# Substitutions in a nanobody against 1,4-dihydroxy-2-naphthoyl-CoA hydrolase

The target is 1,4-dihydroxy-2-naphthoyl-CoA hydrolase from Prochlorococcus marinus.

Target sequence: MQSKTLQNWLHLQRIVRFGDTDAAGVIHFHQLLRWSHEAWEESLDRYGLKAVDVFPSSLGISTSTSVALPIVHCEADFFLPIGIGDKLNVQLVPVRLNIGSFEVQFTFQRREQNVAVALVRHRSIDSDSRRLCDLPEGIDRWLEASSLHRGVSAI

Starting nanobody, numbered sequentially along the chain: EVQLVESGGGLVQPGGSLTLSCAASGFTISSAKVAWYRQAPGKKRELVAGITSRGLTVYMDSVKGRFTISRDNAKNSVYLQMNSLRAEDTAVYYCAAGNRRSIGFSYWGQGTLVTVSS

The two are predicted to dock like this:
């Protein structure tokens, strides 16, 4: 059986660069949150959701959504030091919380070792009314497709 | 004085189960990140499982589905339930705790030996 990668939008790589560190070469927890948000955006892109269709544009460019996805909670923790030149595998585990919110757990691995974890929670609001609303259809599909991460099977 | 005391280690047959406990004194575990590390003779210490103060967990790949880390803030303790044990799980297991905003862990236990052999 030829192996194919299901849900490749949930597995990303990142190389730690000098610009990711402070003057002493130390990675702060806020860096994990920045990397997490970037990984989420990349995951959407790899799944097939264009940024212009998911996020509001400040340029007034036409978009297919009136829904904003503000972050309402985030957390991050280090378990092992992360240094310049480390190659990190980032695994995303998205979880729907309800019809209008979801969260994503981000696990950062260097080789076989978990070095850090982060969690980011989003809630959808209607951009015009500022009222809570259902998740955009694209996000809803991304969450559903991501919940089928049992690996390759004979389907 | 801050102390982490591991218990629950011992000799067990392959496929068996053990529960490790890590009791904290001198500080409150509820605001800490806690992890279990293990070290076999001649090998590097490795992260087995971790839990954040809010309950988010991570596991090394070889123990996923077999081990479960949990926290009981009322007992100021963290546990590692180890099921389906294998010979490769033989090691000294260490509990570690740290401030959730720090890199690394400030407090370490003395370790408890787990031996898996037929």
């Amino acid at each position: 059986m030829q192996s194919k990668t299901l849900q490749n939008w949930l597995h990303l790589q990142r190389i730690v660069r000098f610009g990711d560190t402070d003057a002493a070469g130390v990675i702060h927890f806020h860096q994990l949150l920045r990397w997490s948000h970037e990984a989420w955006e990349e995951s959407l892109d790899r799944y097939g959701l264009k940024a212009v269709d998911v996020f509001p544009s400040s340029l007034g460019i036409s978009t297919s959504t009136s829904v904003a996805l503000p972050i309402v909670h985030c957390e991050a923790d280090f378990f092992l030091p992360i240094g310049i030149g480390d190659k990190l595998n980032v695994q995303l585990v998205p979880v729907r919380l309800n019809i209008g919110s979801f969260e994503v757990q981000f696990t950062f691995q260097r080789r076989e070792q978990n070095v850090a974890v982060a969690l980011v929670r989003h809630r959808s609001i209607d951009s015009d009314s500022r009222r809570l609303c259902d998740l955009p259809e694209g996000i809803d599909r991304w969450l559903e497709a991501s919940s089928l991460h049992r690996g390759v099977s004979a389907i | 004085e801050v102390q982490l005391v591991e218990s629950g280690g011992g000799l067990v047959q392959p496929g068996g189960s053990l529960t490790l406990s890590c009791a904290a004194s001198g500080f409150t575990i509820s605001s800490a990140k806690v992890a279990w590390y293990r070290q076999a003779p001649g090998k590097k210490r490795e992260l087995v499982a971790g839990i954040t103060s809010r309950g988010l967990t991570v596991y090394m790949d070889s123990v996923k589905g077999r081990f479960t880390i949990s926290r009981d803030n009322a007992k100021n303790s963290v546990y590692l339930q180890m099921n389906s044990l294998r010979a490769e799980d033989t090691a000294v297991y260490y509990c570690a705790a740290g401030n959730r905003r720090s890199i690394g862990f400030s407090y370490w236990g003395q370790g408890t030996l787990v031996t898996v052999s037929s």

All structures and outcomes below are computed predictions, plausible but untested by experiment.

1. Lys33Trp, in CDR1, makes the nanobody less likely to bind, by the model. The lysine lies against target Asp77 and hydrogen-bonds to the backbone of target Phe78, while the mutant has no reliable placement. A bulky indole probably cannot stand in for a flexible, charged side chain here. The starting design remains the incumbent.

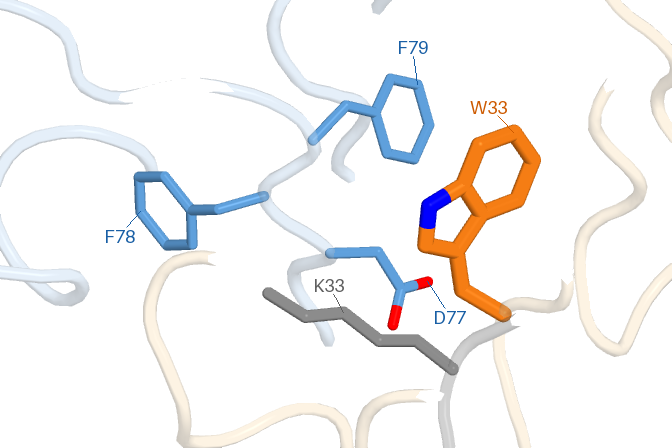
Lys33Trp beside target Asp77, Phe78 and Phe79, with the old side chain gray, the new one orange and target residues blue. In every panel, a dashed line is a polar contact in that particular model; the discussion ignores those that don't recur across predictions.

2. Leu56Thr + Tyr59Ser + Ile103Asn lowers the predicted chance of binding and is dropped. In the incumbent's CDR2, Leu56 rests on target Gln105, Val117 and Leu119, and the Tyr59 backbone hydrogen-bonds to target Asn114. In CDR3, Ile103 meets target Phe78. The mutant cannot be docked with confidence, perhaps because hydrophobic surface is lost, but no single substitution can be blamed.

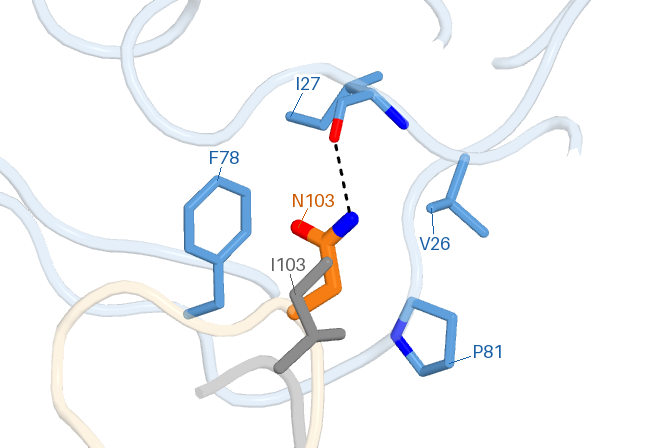
Ile103Asn with target Val26, Ile27, Phe78 and Pro81.

3. With Ile51Val, in CDR2, the model finds binding about as likely as before. Either side chain only grazes target Phe79, which may be why losing a methyl group matters little. A backbone hydrogen bond appears between binder Leu47 and target Gln113, but the incumbent stays.

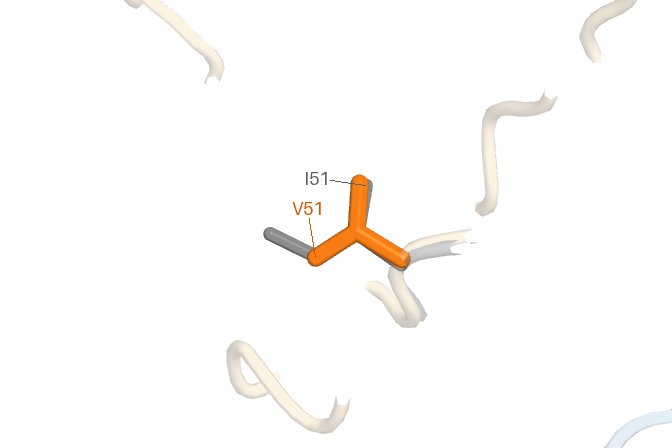
Ile51Val, with no target residue near enough to draw.

4. The CDR1 mutant Val34Met is more likely to bind, by the model, and becomes the incumbent. Methionine, like valine, hardly reaches target Phe79, so the benefit is probably indirect, through the positioning of nearby loops. Binder Lys33 gains a salt bridge to target Asp77, binder Arg101 a backbone hydrogen bond to the same aspartate, and binder Ile103 a contact with target Pro81. Binder Thr52 loses its contact with that aspartate.

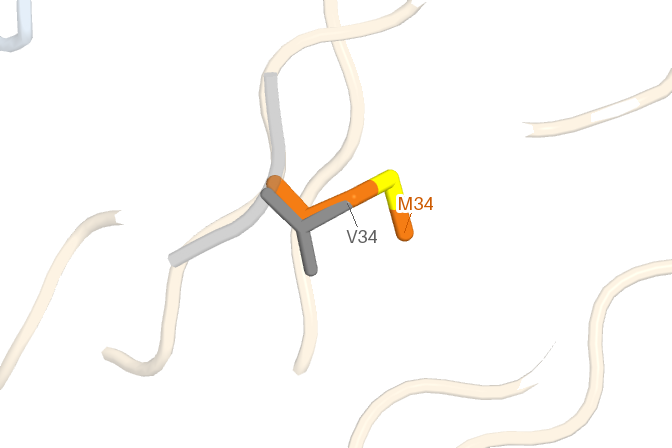
Val34Met, with no target residue close enough to show.

5. Lys33Arg leaves the design far less likely to bind in the model and is discarded. The CDR1 lysine now engages both target Asp77 and the backbone of target Phe78. Arginine keeps the charge, yet yields no dependable complex. Since tryptophan also fares poorly, the site seems to need lysine's particular size and geometry.

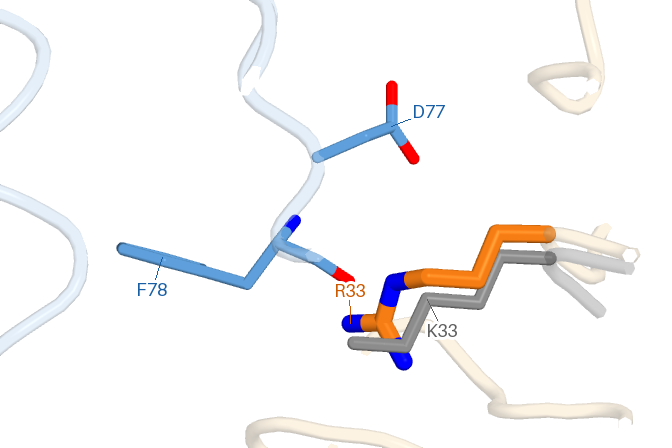
Lys33Arg beside target Asp77 and Phe78.

6. The model rates Leu56Trp, in CDR2, less likely to bind, so leucine stays. Leucine covers the target's strand residues Glu75, Val117, Ala118 and Leu119, whereas tryptophan exchanges Glu75 and Leu119 for Gln105 and Phe106. Despite some new contacts elsewhere, binder Lys33 loses its salt bridge, and binder Arg54 comes near the like-charged target Arg121. The larger ring may push its neighbours out of register.

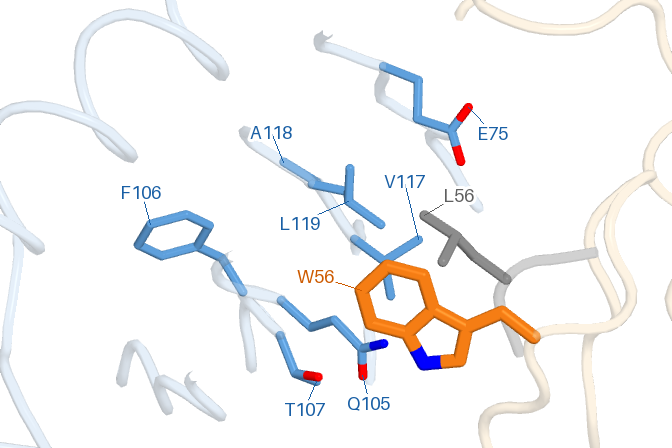
Leu56Trp among target Glu75, Gln105, Phe106, Val117, Ala118 and Leu119.

7. Tyr59Phe + Arg100Tyr + Arg101Met is predicted to be far less likely to bind, and the incumbent stands. Before the change, CDR2's Tyr59 bonds through its backbone to target Asn114. In CDR3, Arg100 skims target Asp77, while Arg101 makes a backbone hydrogen bond to it and leans on target Phe29. No credible arrangement emerges afterward. Removing positive charge near the aspartate could contribute, but the effects cannot be separated.

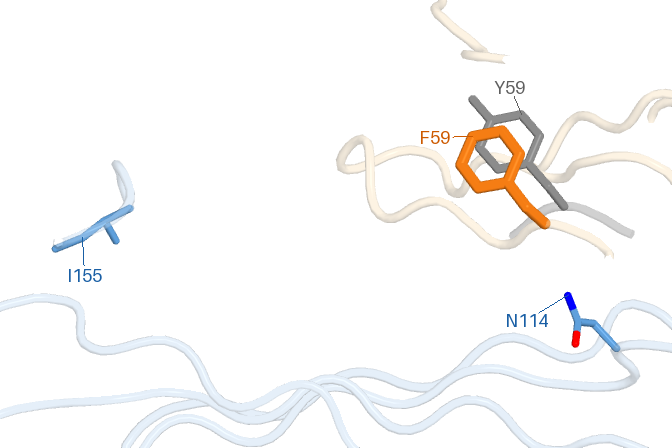
Tyr59Phe with target Asn114 and Ile155.

8. Val58Leu, in CDR2, leaves the modelled chance of binding essentially unchanged and is not adopted. Both side chains sit against target Phe79, Asn114 and Val117. Binder Ala35 gains a contact with that phenylalanine, perhaps offsetting losses elsewhere, including the hydrogen bond from binder Asp61 to target Gln109.

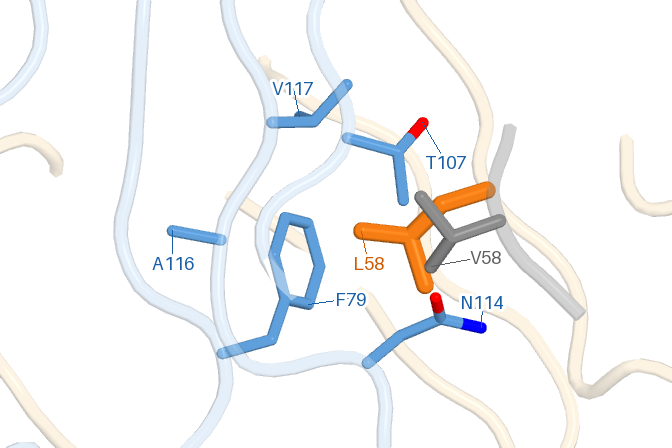
Val58Leu among target Phe79, Thr107, Asn114, Ala116 and Val117.

9. Binding becomes far less likely, by the model, with Ser102Arg in CDR3. Serine lightly brushes target Asp77 and Phe78, but arginine only brushes target Phe29, and the nanobody shifts on the surface. Binder Lys33 loses its salt bridge, and binder Leu47 slides from target Phe79 and Asn114 to Leu80. The original orientation may lack room for so long a side chain. Serine is kept.

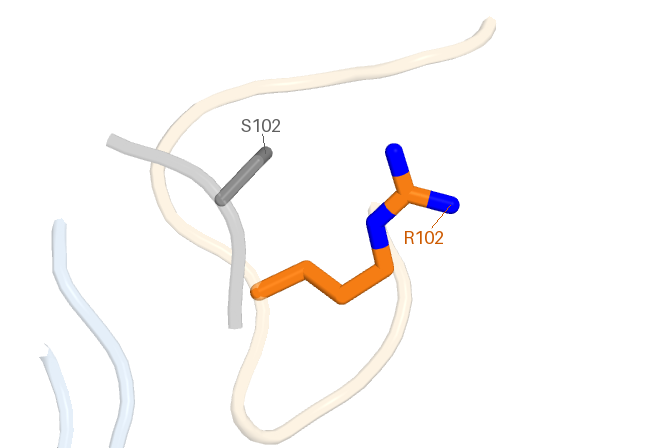
Ser102Arg, with no target residue within drawing range.

10. Leu56Val sharply reduces the predicted likelihood of binding and is set aside. The CDR2 leucine spans target Glu75 and Val117 through Leu119, and with valine the model finds no trustworthy fit. Valine is probably too short. Together with the tryptophan mutant, this suggests that shape matters here as well as hydrophobicity.

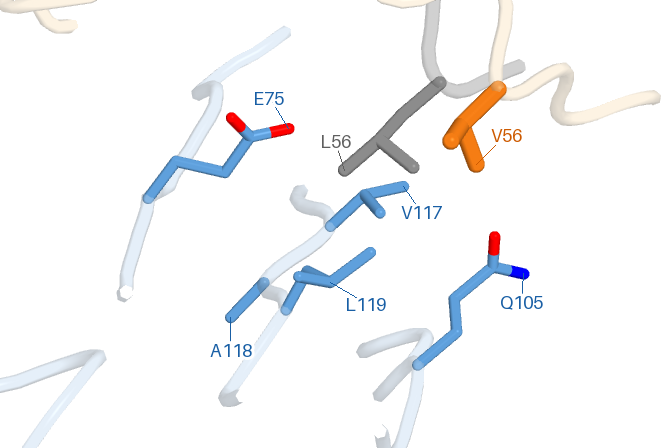
Leu56Val with target Glu75, Gln105, Val117, Ala118 and Leu119.

11. Val58His + Arg101Tyr + Phe105Lys is far less likely to bind, according to the model, and the incumbent holds. Val58 in CDR2 and Phe105 in CDR3 both press against target Phe79, while binder Arg101 meets target Phe29 and Asp77. The mutant has no convincing placement. Polar side chains around the target's Phe79 ring are a plausible cause, though no substitution is tested alone.

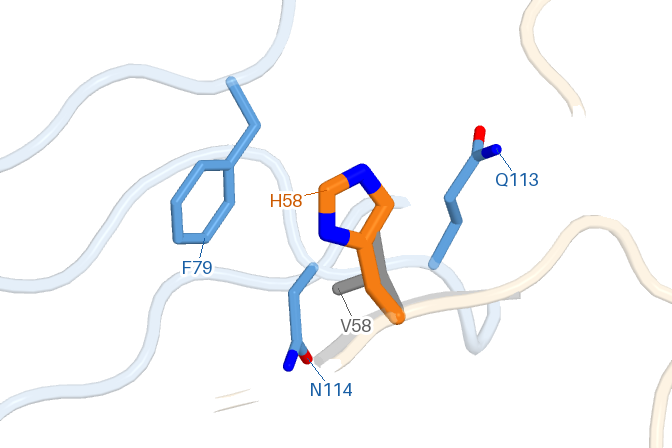
Val58His, with the old binder laid onto the new pose, near target Phe79, Gln113 and Asn114.

12. Arg54Gly, in CDR2, is far more likely to bind, by the model, and takes over as the incumbent. Arginine lies against target His73 and Glu75, whereas glycine scarcely meets the glutamate. The contacts do not explain the gain. Glycine may ease the loop's turn or remove a side chain that is costly to hold in place.

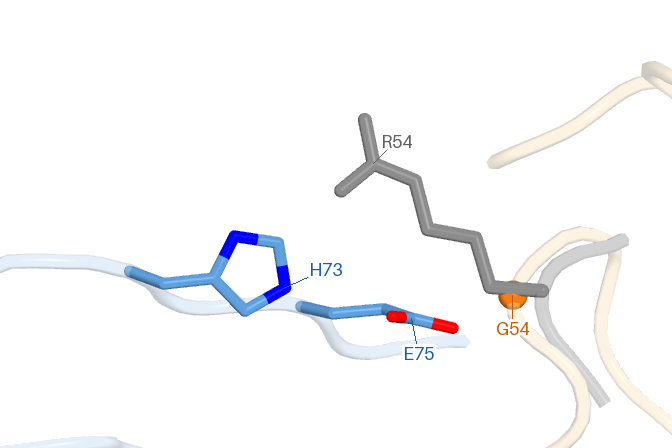
Arg54Gly beside target His73 and Glu75.

13. Val58Leu + Arg101Gly + Ile103Ser makes binding slightly more likely in the model, and all are carried forward. In CDR2, Leu58 adds target Val115 and Ala116 to valine's contacts. In CDR3, Gly101 gives up target Phe29 but keeps the backbone hydrogen bond to target Asp77, which needs no side chain. Binder Ser103 stays on target Phe78 and trades Pro81 for Val26. Val58Leu alone is neutral in an earlier incumbent, so the credit goes to the combination.

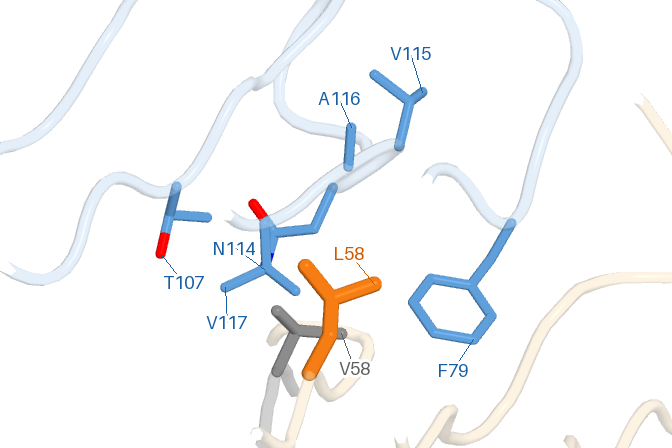
Val58Leu among target Phe79, Thr107, Asn114, Val115, Ala116 and Val117.

14. Arg100Thr makes no appreciable difference to the predicted chance of binding, and the incumbent is retained. Both CDR3 residues have only marginal contact with target Asp77, suggesting that the charge at this position contributes little.

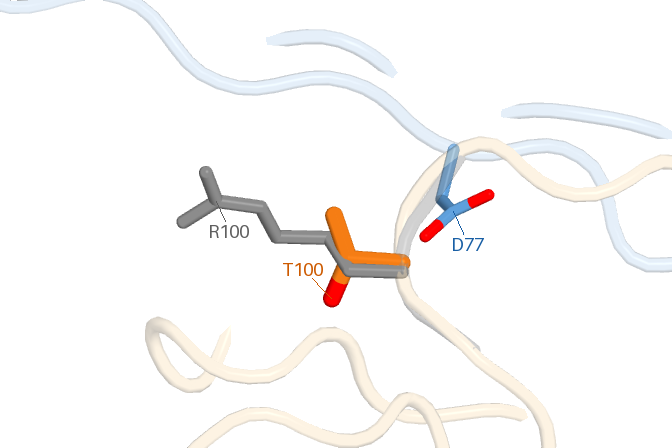
Arg100Thr near target Asp77.

15. Ser53Ala + Arg100Val + Phe105Tyr is about as likely to bind as the incumbent, by the model, and does not replace it. Position 53 in CDR2 makes no lasting contact either way, and position 100 in CDR3 stays at the fringe of target Asp77. Binder Tyr105 keeps the ring contact with target Phe79 and adds a hydrogen bond to its backbone. Such gains may be balanced by losses, as binder Leu56 leaves target Gln105 and binder Leu58 leaves target Val117.

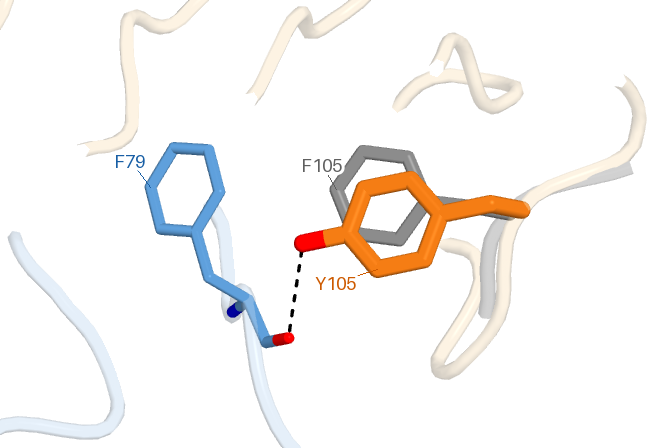
Phe105Tyr beside target Phe79.

The best design overall is mutant 13, which carries Val34Met + Arg54Gly + Val58Leu + Arg101Gly + Ile103Ser. The model places it confidently and finds it far more likely to bind than the starting nanobody.

Final sequence: EVQLVESGGGLVQPGGSLTLSCAASGFTISSAKMAWYRQAPGKKRELVAGITSGGLTLYMDSVKGRFTISRDNAKNSVYLQMNSLRAEDTAVYYCAAGNRGSSGFSYWGQGTLVTVSS

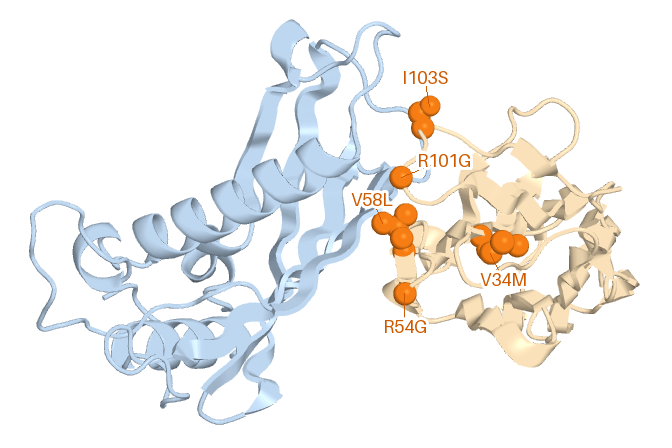
The final complex, with the target pale blue, the binder pale orange and side chains that differ from the start as orange spheres.

Against this target, the predictions favor a binder that surrounds target Phe79 with nonpolar side chains: Leu47, valine or leucine at 58, and an aromatic ring at 105. They favor leucine at binder position 56, over tryptophan or valine, to cover target Val117 through Leu119. The main polar anchor appears to be binder Lys33, which pairs with target Asp77 and the Phe78 backbone. Hydrogen bonds from the binder's Tyr37, Thr52 and Asp61 and the backbones of its residues 59 and 101 support it.

The model also prefers methionine at binder position 34 and glycine at 54, although neither makes much contact, while 51 and 100 tolerate the single substitutions tried. The changes to avoid in the binder are replacing Lys33, even with arginine, resizing Leu56, putting arginine at 102 and, less certainly, bringing polar side chains into positions 58 and 105.